Interviewer: Our starting design is a 75-residue minibinder against a YhcG PDDEXK nuclease domain-containing protein from the spotted fever group.

The target reads: MRKIRKSINNFGHTLPAMQSDLAKSIIKNPYNLEFLDIKENILERKLENKLIDNIKDFLLELGQDFAFIGNQYHIELEGEDYYLDLVFYHVKLKCYVVIELKTGKFKPEYAEKLNFYLNLVDHKIKDETDNPTIGVILCEAKRNITVEYAIESLQKPIGIAQFKLTEEFLRN

The starting design reads: SELEVYFELLADLVTAGRNLKEDELEEFAKNVKEYLRELKKASPEERERILRGMPKSAREYFRKAFRKLEELKKQ

Predicted complex (target, then binder):
């Protein structure tokens, strides 16, 4: 209760035990500076794209066992087009990893949308020899209980990783 | 877990980027790939020189990230 968890996920009941042990993620970062999120849509989208590129480059250069598949990765279903922020393949876990960046506070519908994207990958992209696709949402800090309730009933493996609007992590 | 560390580092990376001014972020994003490649190959002494070429908030983030990644490799 005193310590806010770093990340919250449902890997324990959505993945096989062995894959779940490697995929669990807990982030405790519910610090929130909401008053700064009233920016123009164009500016916010430009910032989001740069941050997505930074995430891509970090995993490519420093991530162990991540293979880049695509950004703005297109999947078509029944005439509709869906675009995923970042898609990797993890060569040891043998599964796709979908990373979505939301520059605002967590909303439960983000988890539902990601769950649908994981279904898209599992049915349209992955091979039957691949393990279930894992998704993570990187979003501005929010309350842990809200995240737990939002992902509790979802069937796909989803983690929520929170970022802060300050440089607090640099001082610790 | 190993994935947990990477996801936490990604969240920290977003935090660092959100704290850069717009022009600093643009310049950093332009060069980040090369910075990372140099840091990966660098000796500890060379690493500090490369870090000093980055915006201040990014230096400490990468210092922290390399430290965490090295601890993962010991496991």
């Amino acid at each position: 209760m005193r310590k806010i968890r770093k990340s919250i996920n449902n890997f324990g009941h959505t993945l096989p035990a062995m894959q779940s042990d490697l995929a669990k993620s807990i982030i405790k970062n519910p610090y929130n500076l909401e008053f700064l999120d009233i920016k123009e849509n164009i500016l916010e989208r430009k910032l989001e794209n740069k941050l997505i590129d930074n995430i891509k480059d970090f995993l490519l250069e420093l991530g162990q066992d991540f293979a880049f598949i695509g950004n703005q990765y297109h999947i078509e279903l029944e005439g509709e087009d869906y675009y995923l922020d970042l898609v990797f393949y993890h060569v040891k876990l043998k599964c796709y990893v979908v990373i979505e960046l939301k520059t605002g506070k967590f909303k439960p519908e983000y988890a539902e949308k990601l769950n649908f994207y994981l279904n898209l990958v599992d049915h349209k992209i992955k091979d039957e020899t691949d393990n279930p696709t894992i998704g993570v949402i990187l979003c501005e800090a929010k309350r842990n209980i809200t995240v737990e309730y939002a992902i509790e009933s979802l069937q796909k493996p989803i983690g929520i990783a929170q970022f802060k609007l300050t440089e607090e992590f640099l001082r610790n | 877990s190993e994935l947990e560390v990477y996801f936490e580092l990604l969240a920290d990376l977003v935090t660092a980027g959100r704290n850069l001014k717009e022009d600093e972020l643009e310049e950093f994003a332009k060069n980040v790939k090369e910075y990372l490649r140099e840091l990966k190959k660098a000796s500890p002494e060379e690493r500090e020189r490369i870090l000093r070429g980055m915006p201040k908030s990014a230096r400490e983030y990468f210092r922290k990230a390399f430290r965490k990644l090295e601890e993962l490799k010991k496991q």

How does it sit?

Designer: Every structure here, and every verdict on whether binding rises, falls or holds, is computed rather than measured. The binder's helix 1 lays L10, L13 and V14 across a hydrophobic surface that includes target I55, F58 and L101. Helix 2 follows the target helix from L47 to L62, and helix 4 reaches target F58, L62 and F169.

Interviewer: What does G17P do in binder helix 1?

Designer: It is predicted to impair binding. The glycine only grazes target L51, and the mutant has no reliable pose. Proline lacks the amide hydrogen a helix needs, so it may distort the binder's main contact helix.

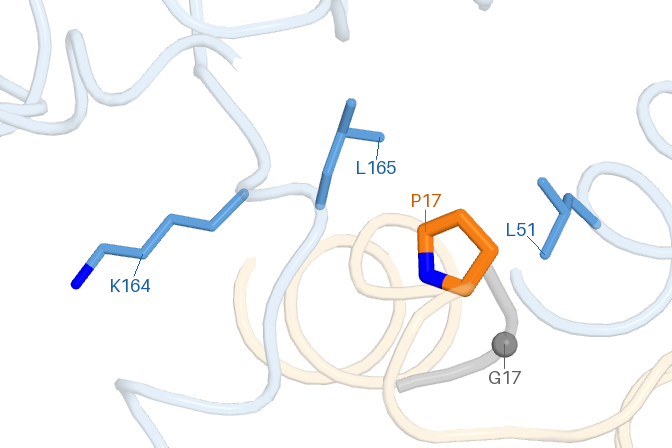
G17P overlaid on the earlier pose, with the old residue gray, the new one orange, and target L51, K164 and L165 blue. These views use one predicted model apiece and draw its polar contacts as dashes; the text counts only contacts that most of the models share.

Interviewer: And F28N, in helix 2?

Designer: That swap is predicted to destabilize the complex. Binder F28 hardly reaches target N54, yet with asparagine the binder cannot be placed with confidence. So faint a contact explains little; perhaps the ring supports the binder's own fold.

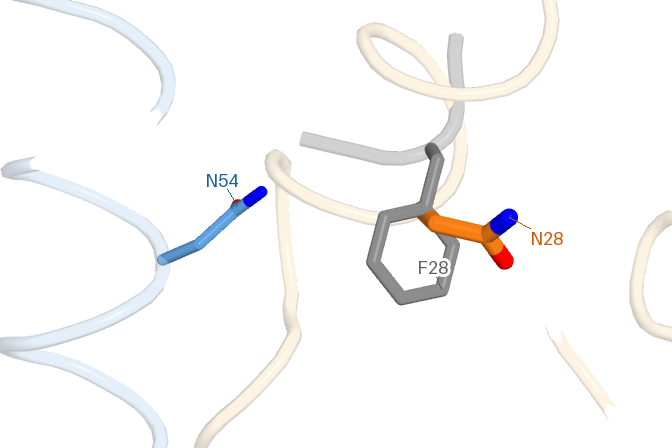
F28N superimposed on the earlier pose, beside target N54.

Interviewer: What about V32F, a turn further along?

Designer: It is predicted to improve binding greatly. Valine just brushes target N54 and D57, whereas phenylalanine rests against both and adds target F58. The longer hydrophobic side chain probably fills space that valine leaves open. Binder A29 also meets target K50, though a few helix 1 contacts drop away, including binder V14 with target I55. This becomes the best design so far.

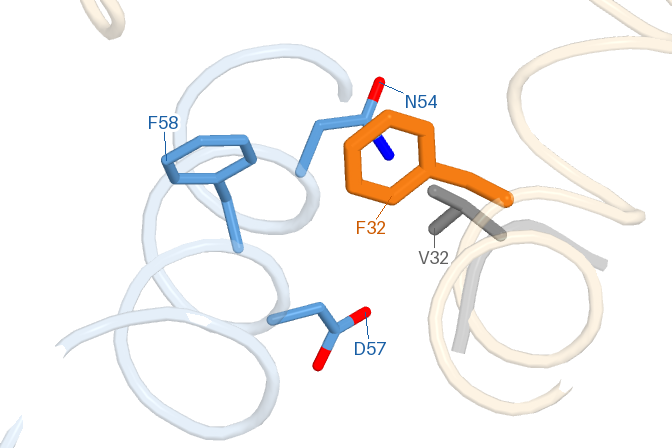
V32F with target N54, D57 and F58.

Interviewer: How does A29S fare on that background?

Designer: The swap is predicted to stabilize the complex. Like alanine, this helix 2 serine lies against target K50, but it adds hydrogen bonds to target N54 through its side chain and backbone. A small hydroxyl seems well suited to that amide. Binder K40 also gains a salt bridge with target E61. A29S is carried forward with V32F.

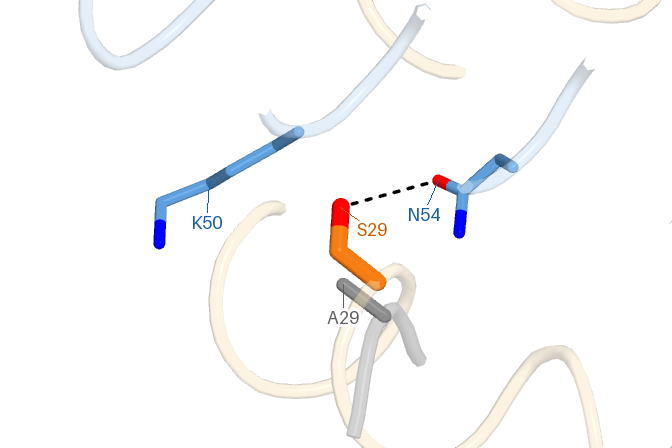
A29S with target K50 and N54.

Interviewer: Back in helix 1, what happens with Y6I?

Designer: Binding is predicted to be impaired. Binder Y6 spreads over target L59, G63, Q64 and F66 and hydrogen-bonds to the Q64 backbone. Isoleucine keeps only target F66, which binder L3 no longer touches. A short, branched side chain apparently cannot replace a flat ring with a polar tip at this target loop.

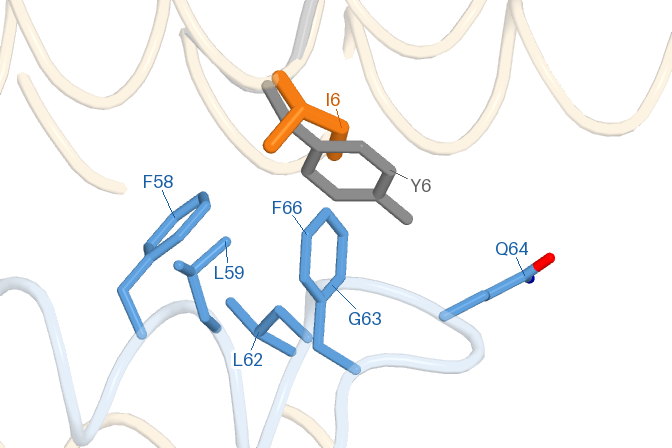
Y6I among target L59, G63, Q64 and F66.

Interviewer: And Y6L/K21P?

Designer: This mutant is predicted to destabilize the complex severely. Leucine retains only target G63, and the hydrogen bond is gone. Binder F7 also loses target V97, and binder Y61 loses target F58. Position 21, in a binder loop, makes no lasting target contact before or after. Losing tyrosine plausibly hurts again, but proline could alter the loop, so the blame cannot be divided.

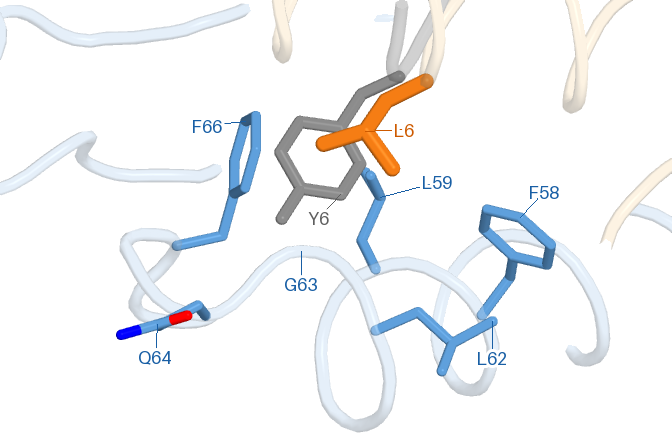
Y6L among target L59, G63, Q64 and F66.

Interviewer: What comes of A16Q, in helix 1?

Designer: It is predicted to impair binding sharply. Binder A16 has no persistent partner on the target, and the mutant gives no trustworthy pose, so contacts don't explain this. Glutamine may be too large or polar for the packing around that helix.

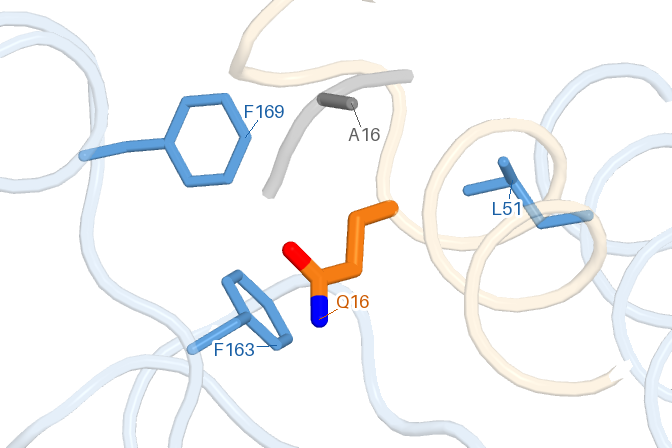
A16Q laid onto the earlier pose, with target L51, F163 and F169.

Interviewer: How about A16G/E22D?

Designer: The pair is predicted to destabilize the complex greatly. Binder A16 has no regular contact to lose, and E22, in helix 2, only skims target L43. The mutant's placement is uncertain. Glycine and aspartate both favor helices less than the residues they replace, which could loosen the fold, but neither swap is seen alone.

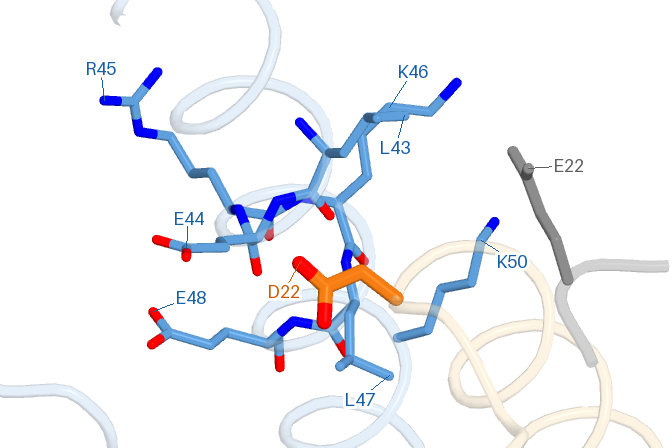
E22D overlaid on the earlier pose, with target L43, K46, L47 and K50.

Interviewer: What does K33H do in helix 2?

Designer: Binding is predicted to be strongly impaired. The lysine lies along target D57. With histidine the pose shifts, leaving that side chain faintly touching target Y96 and I125, and binder R37 loses its salt bridge to target E61. A long, positive side chain likely suits this acidic stretch better than a short, mostly neutral ring.

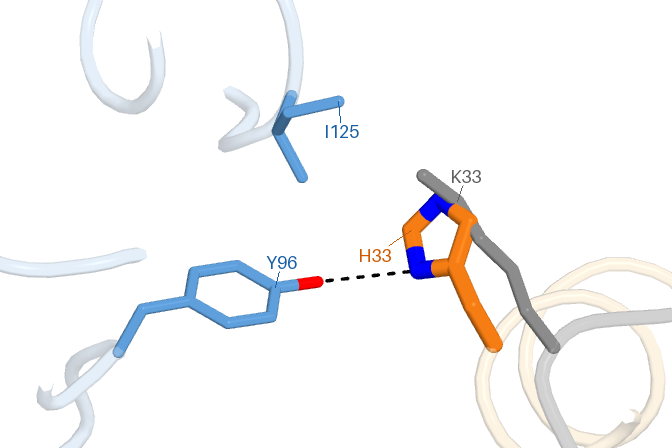
K33H with target Y96 and I125, the old binder laid onto the new pose.

Interviewer: And D12F/L25Q?

Designer: Together they are predicted to destabilize the complex by a wide margin. Binder D12, in helix 1, has no stable contact in the best design so far, while L25, in helix 2, leans on target L47 and K50. No dependable pose emerges afterward. Glutamine may spoil that nonpolar packing, or the new ring may crowd its neighbors.

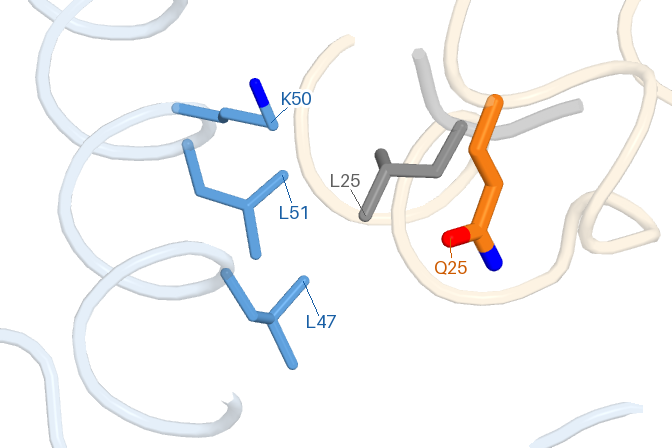
L25Q superimposed on the earlier pose, with target L47, K50 and L51.

Interviewer: What about F32L/Y61F?

Designer: This mutant is predicted to improve binding. Binder L32 keeps target N54 and D57 but gives up F58. In helix 4, binder F61 holds target F58 as tyrosine does and adds target F169; shedding the hydroxyl may suit those aromatic neighbors. Binder L13 and A65 also pick up target F58, and V14 regains target I55, though binder K40's salt bridge and some contacts of R18 and L25 disappear. Neither swap earns the credit alone, and both join S29 in the best design so far.

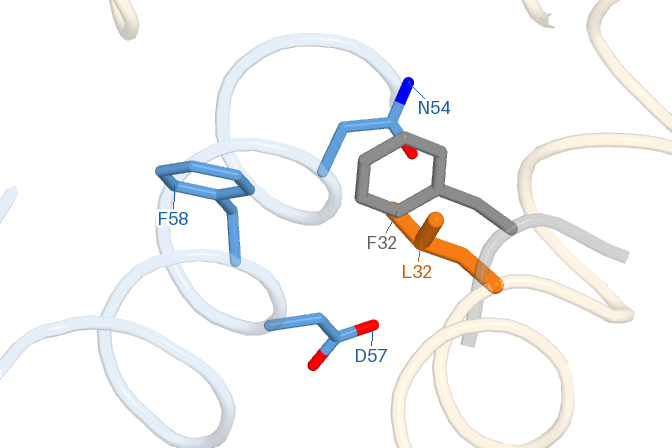
F32L with target N54, D57 and F58.

Interviewer: How does L25M/K33R compare with that?

Designer: Predicted binding is about the same. Methionine keeps leucine's contact with target K50 and adds L51. Arginine keeps lysine's contact with target D57 and forms a salt bridge to E61. Meanwhile, binder Y6 loses packing against target Q64, and binder L36 against target D57. The swaps preserve hydrophobicity and charge, and the gains and losses may cancel. Neither is kept.

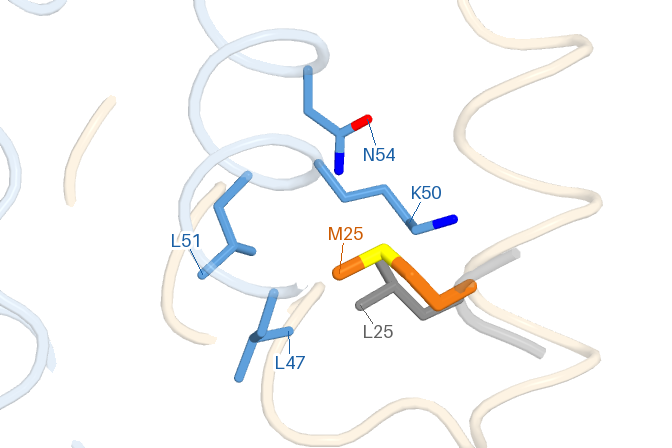
L25M with target L47, K50, L51 and N54.

Interviewer: What happens with S29R?

Designer: It is predicted to destabilize the complex heavily. Binder S29 hydrogen-bonds to target N54, and with arginine no convincing pose remains. Alanine and serine both fit here, suggesting that arginine is too bulky, or that its charge is unwelcome near target K50.

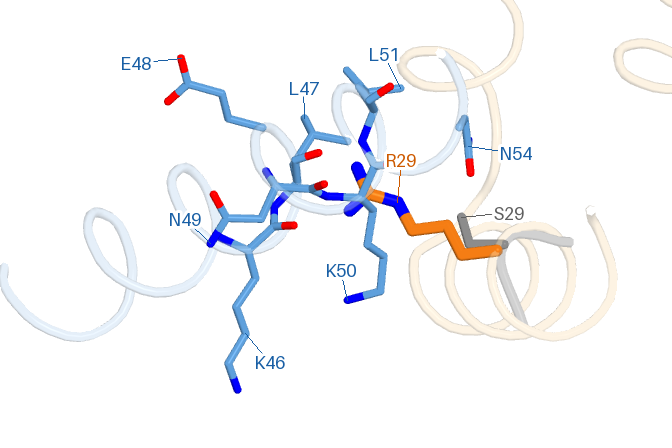
S29R overlaid on the earlier pose, with target K46, K50 and N54.

Interviewer: And R18Y, in helix 1?

Designer: The swap is predicted to impair binding drastically. Arginine sits against target L51 and L165. The mutant adopts a different pose, with tyrosine touching target L59 and hydrogen-bonding to target K56 and the backbone of G63 and F66. Those bonds come with a displaced binder, which hints that the rigid ring fits poorly where flexible arginine lies.

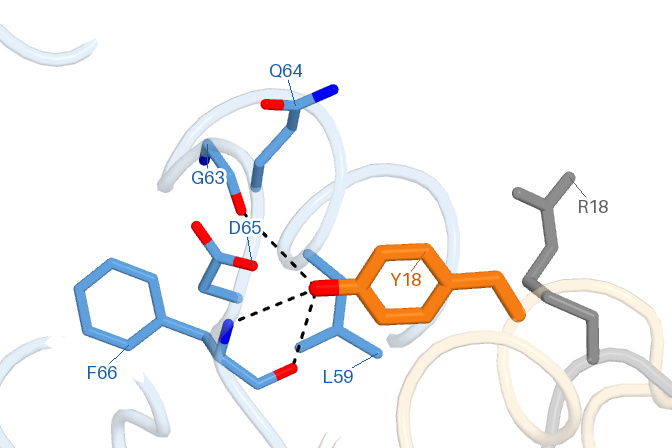
R18Y with target L59, G63 and F66, the old binder laid onto the new pose.

Interviewer: What does L25F do?

Designer: It is predicted to leave binding essentially unchanged. Where leucine meets only target K50, phenylalanine also reaches L47 and L51. Binder V14 gains target L51, while binder L32 loses target D57. The site seems to accept several hydrophobic shapes without rewarding extra bulk, so leucine stays.

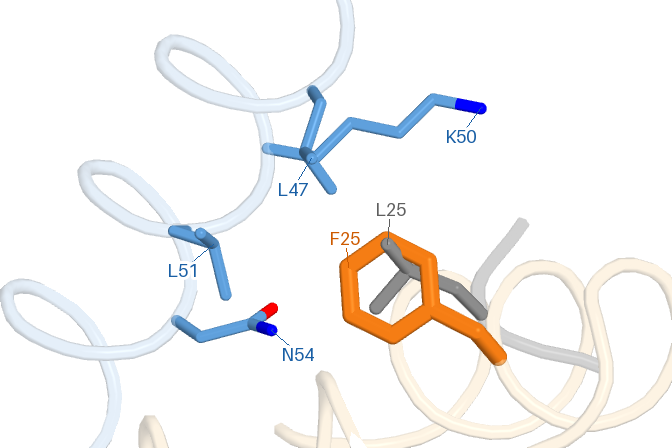
L25F with target L47, K50, L51 and N54.

Interviewer: Which design is best overall?

Designer: The one carrying A29S/V32L/Y61F relative to the start. It is predicted to bind far better than the starting design, with a confidently modelled interface.

Its sequence is: SELEVYFELLADLVTAGRNLKEDELEEFSKNLKEYLRELKKASPEERERILRGMPKSAREFFRKAFRKLEELKKQ

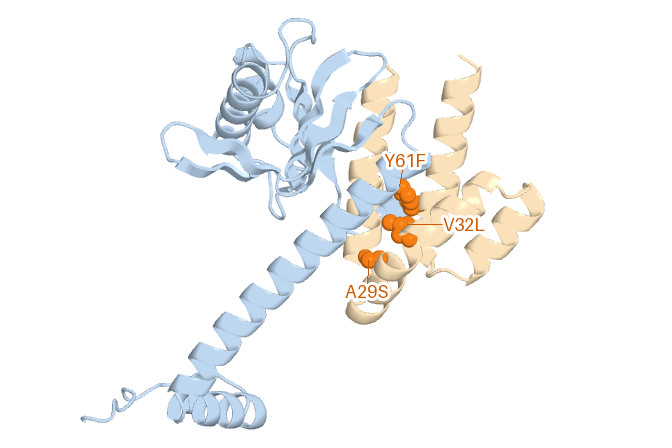
The whole final complex, with the target pale blue, the binder pale orange, and the A29S/V32L/Y61F side chains as orange spheres.

Interviewer: So what does this target want from a binder?

Designer: The predictions favor a hydrophobic center, with binder L9, L10, L13 and V14 covering the surface around target I55 and F58, helped by binder L36. They favor a hydrophobic residue larger than valine at binder position 32, with leucine there and phenylalanine at 61 the best pairing seen. Binder position 25 tolerates leucine or phenylalanine, and methionine alongside K33R.

Around that center, they favor binder Y6 for its ring and hydrogen bond at target Q64, a small serine at 29 for target N54, and a flexible arginine at 18. Long, positive side chains at binder 33 and 37 suit target D57 and E61.

On the binder, they argue against proline at 17, glutamine at 16, asparagine at 28, aliphatic residues at 6, tyrosine at 18, arginine at 29 and histidine at 33. Even positions that scarcely meet the target deserve care, and extra contacts alone do not ensure better predicted binding.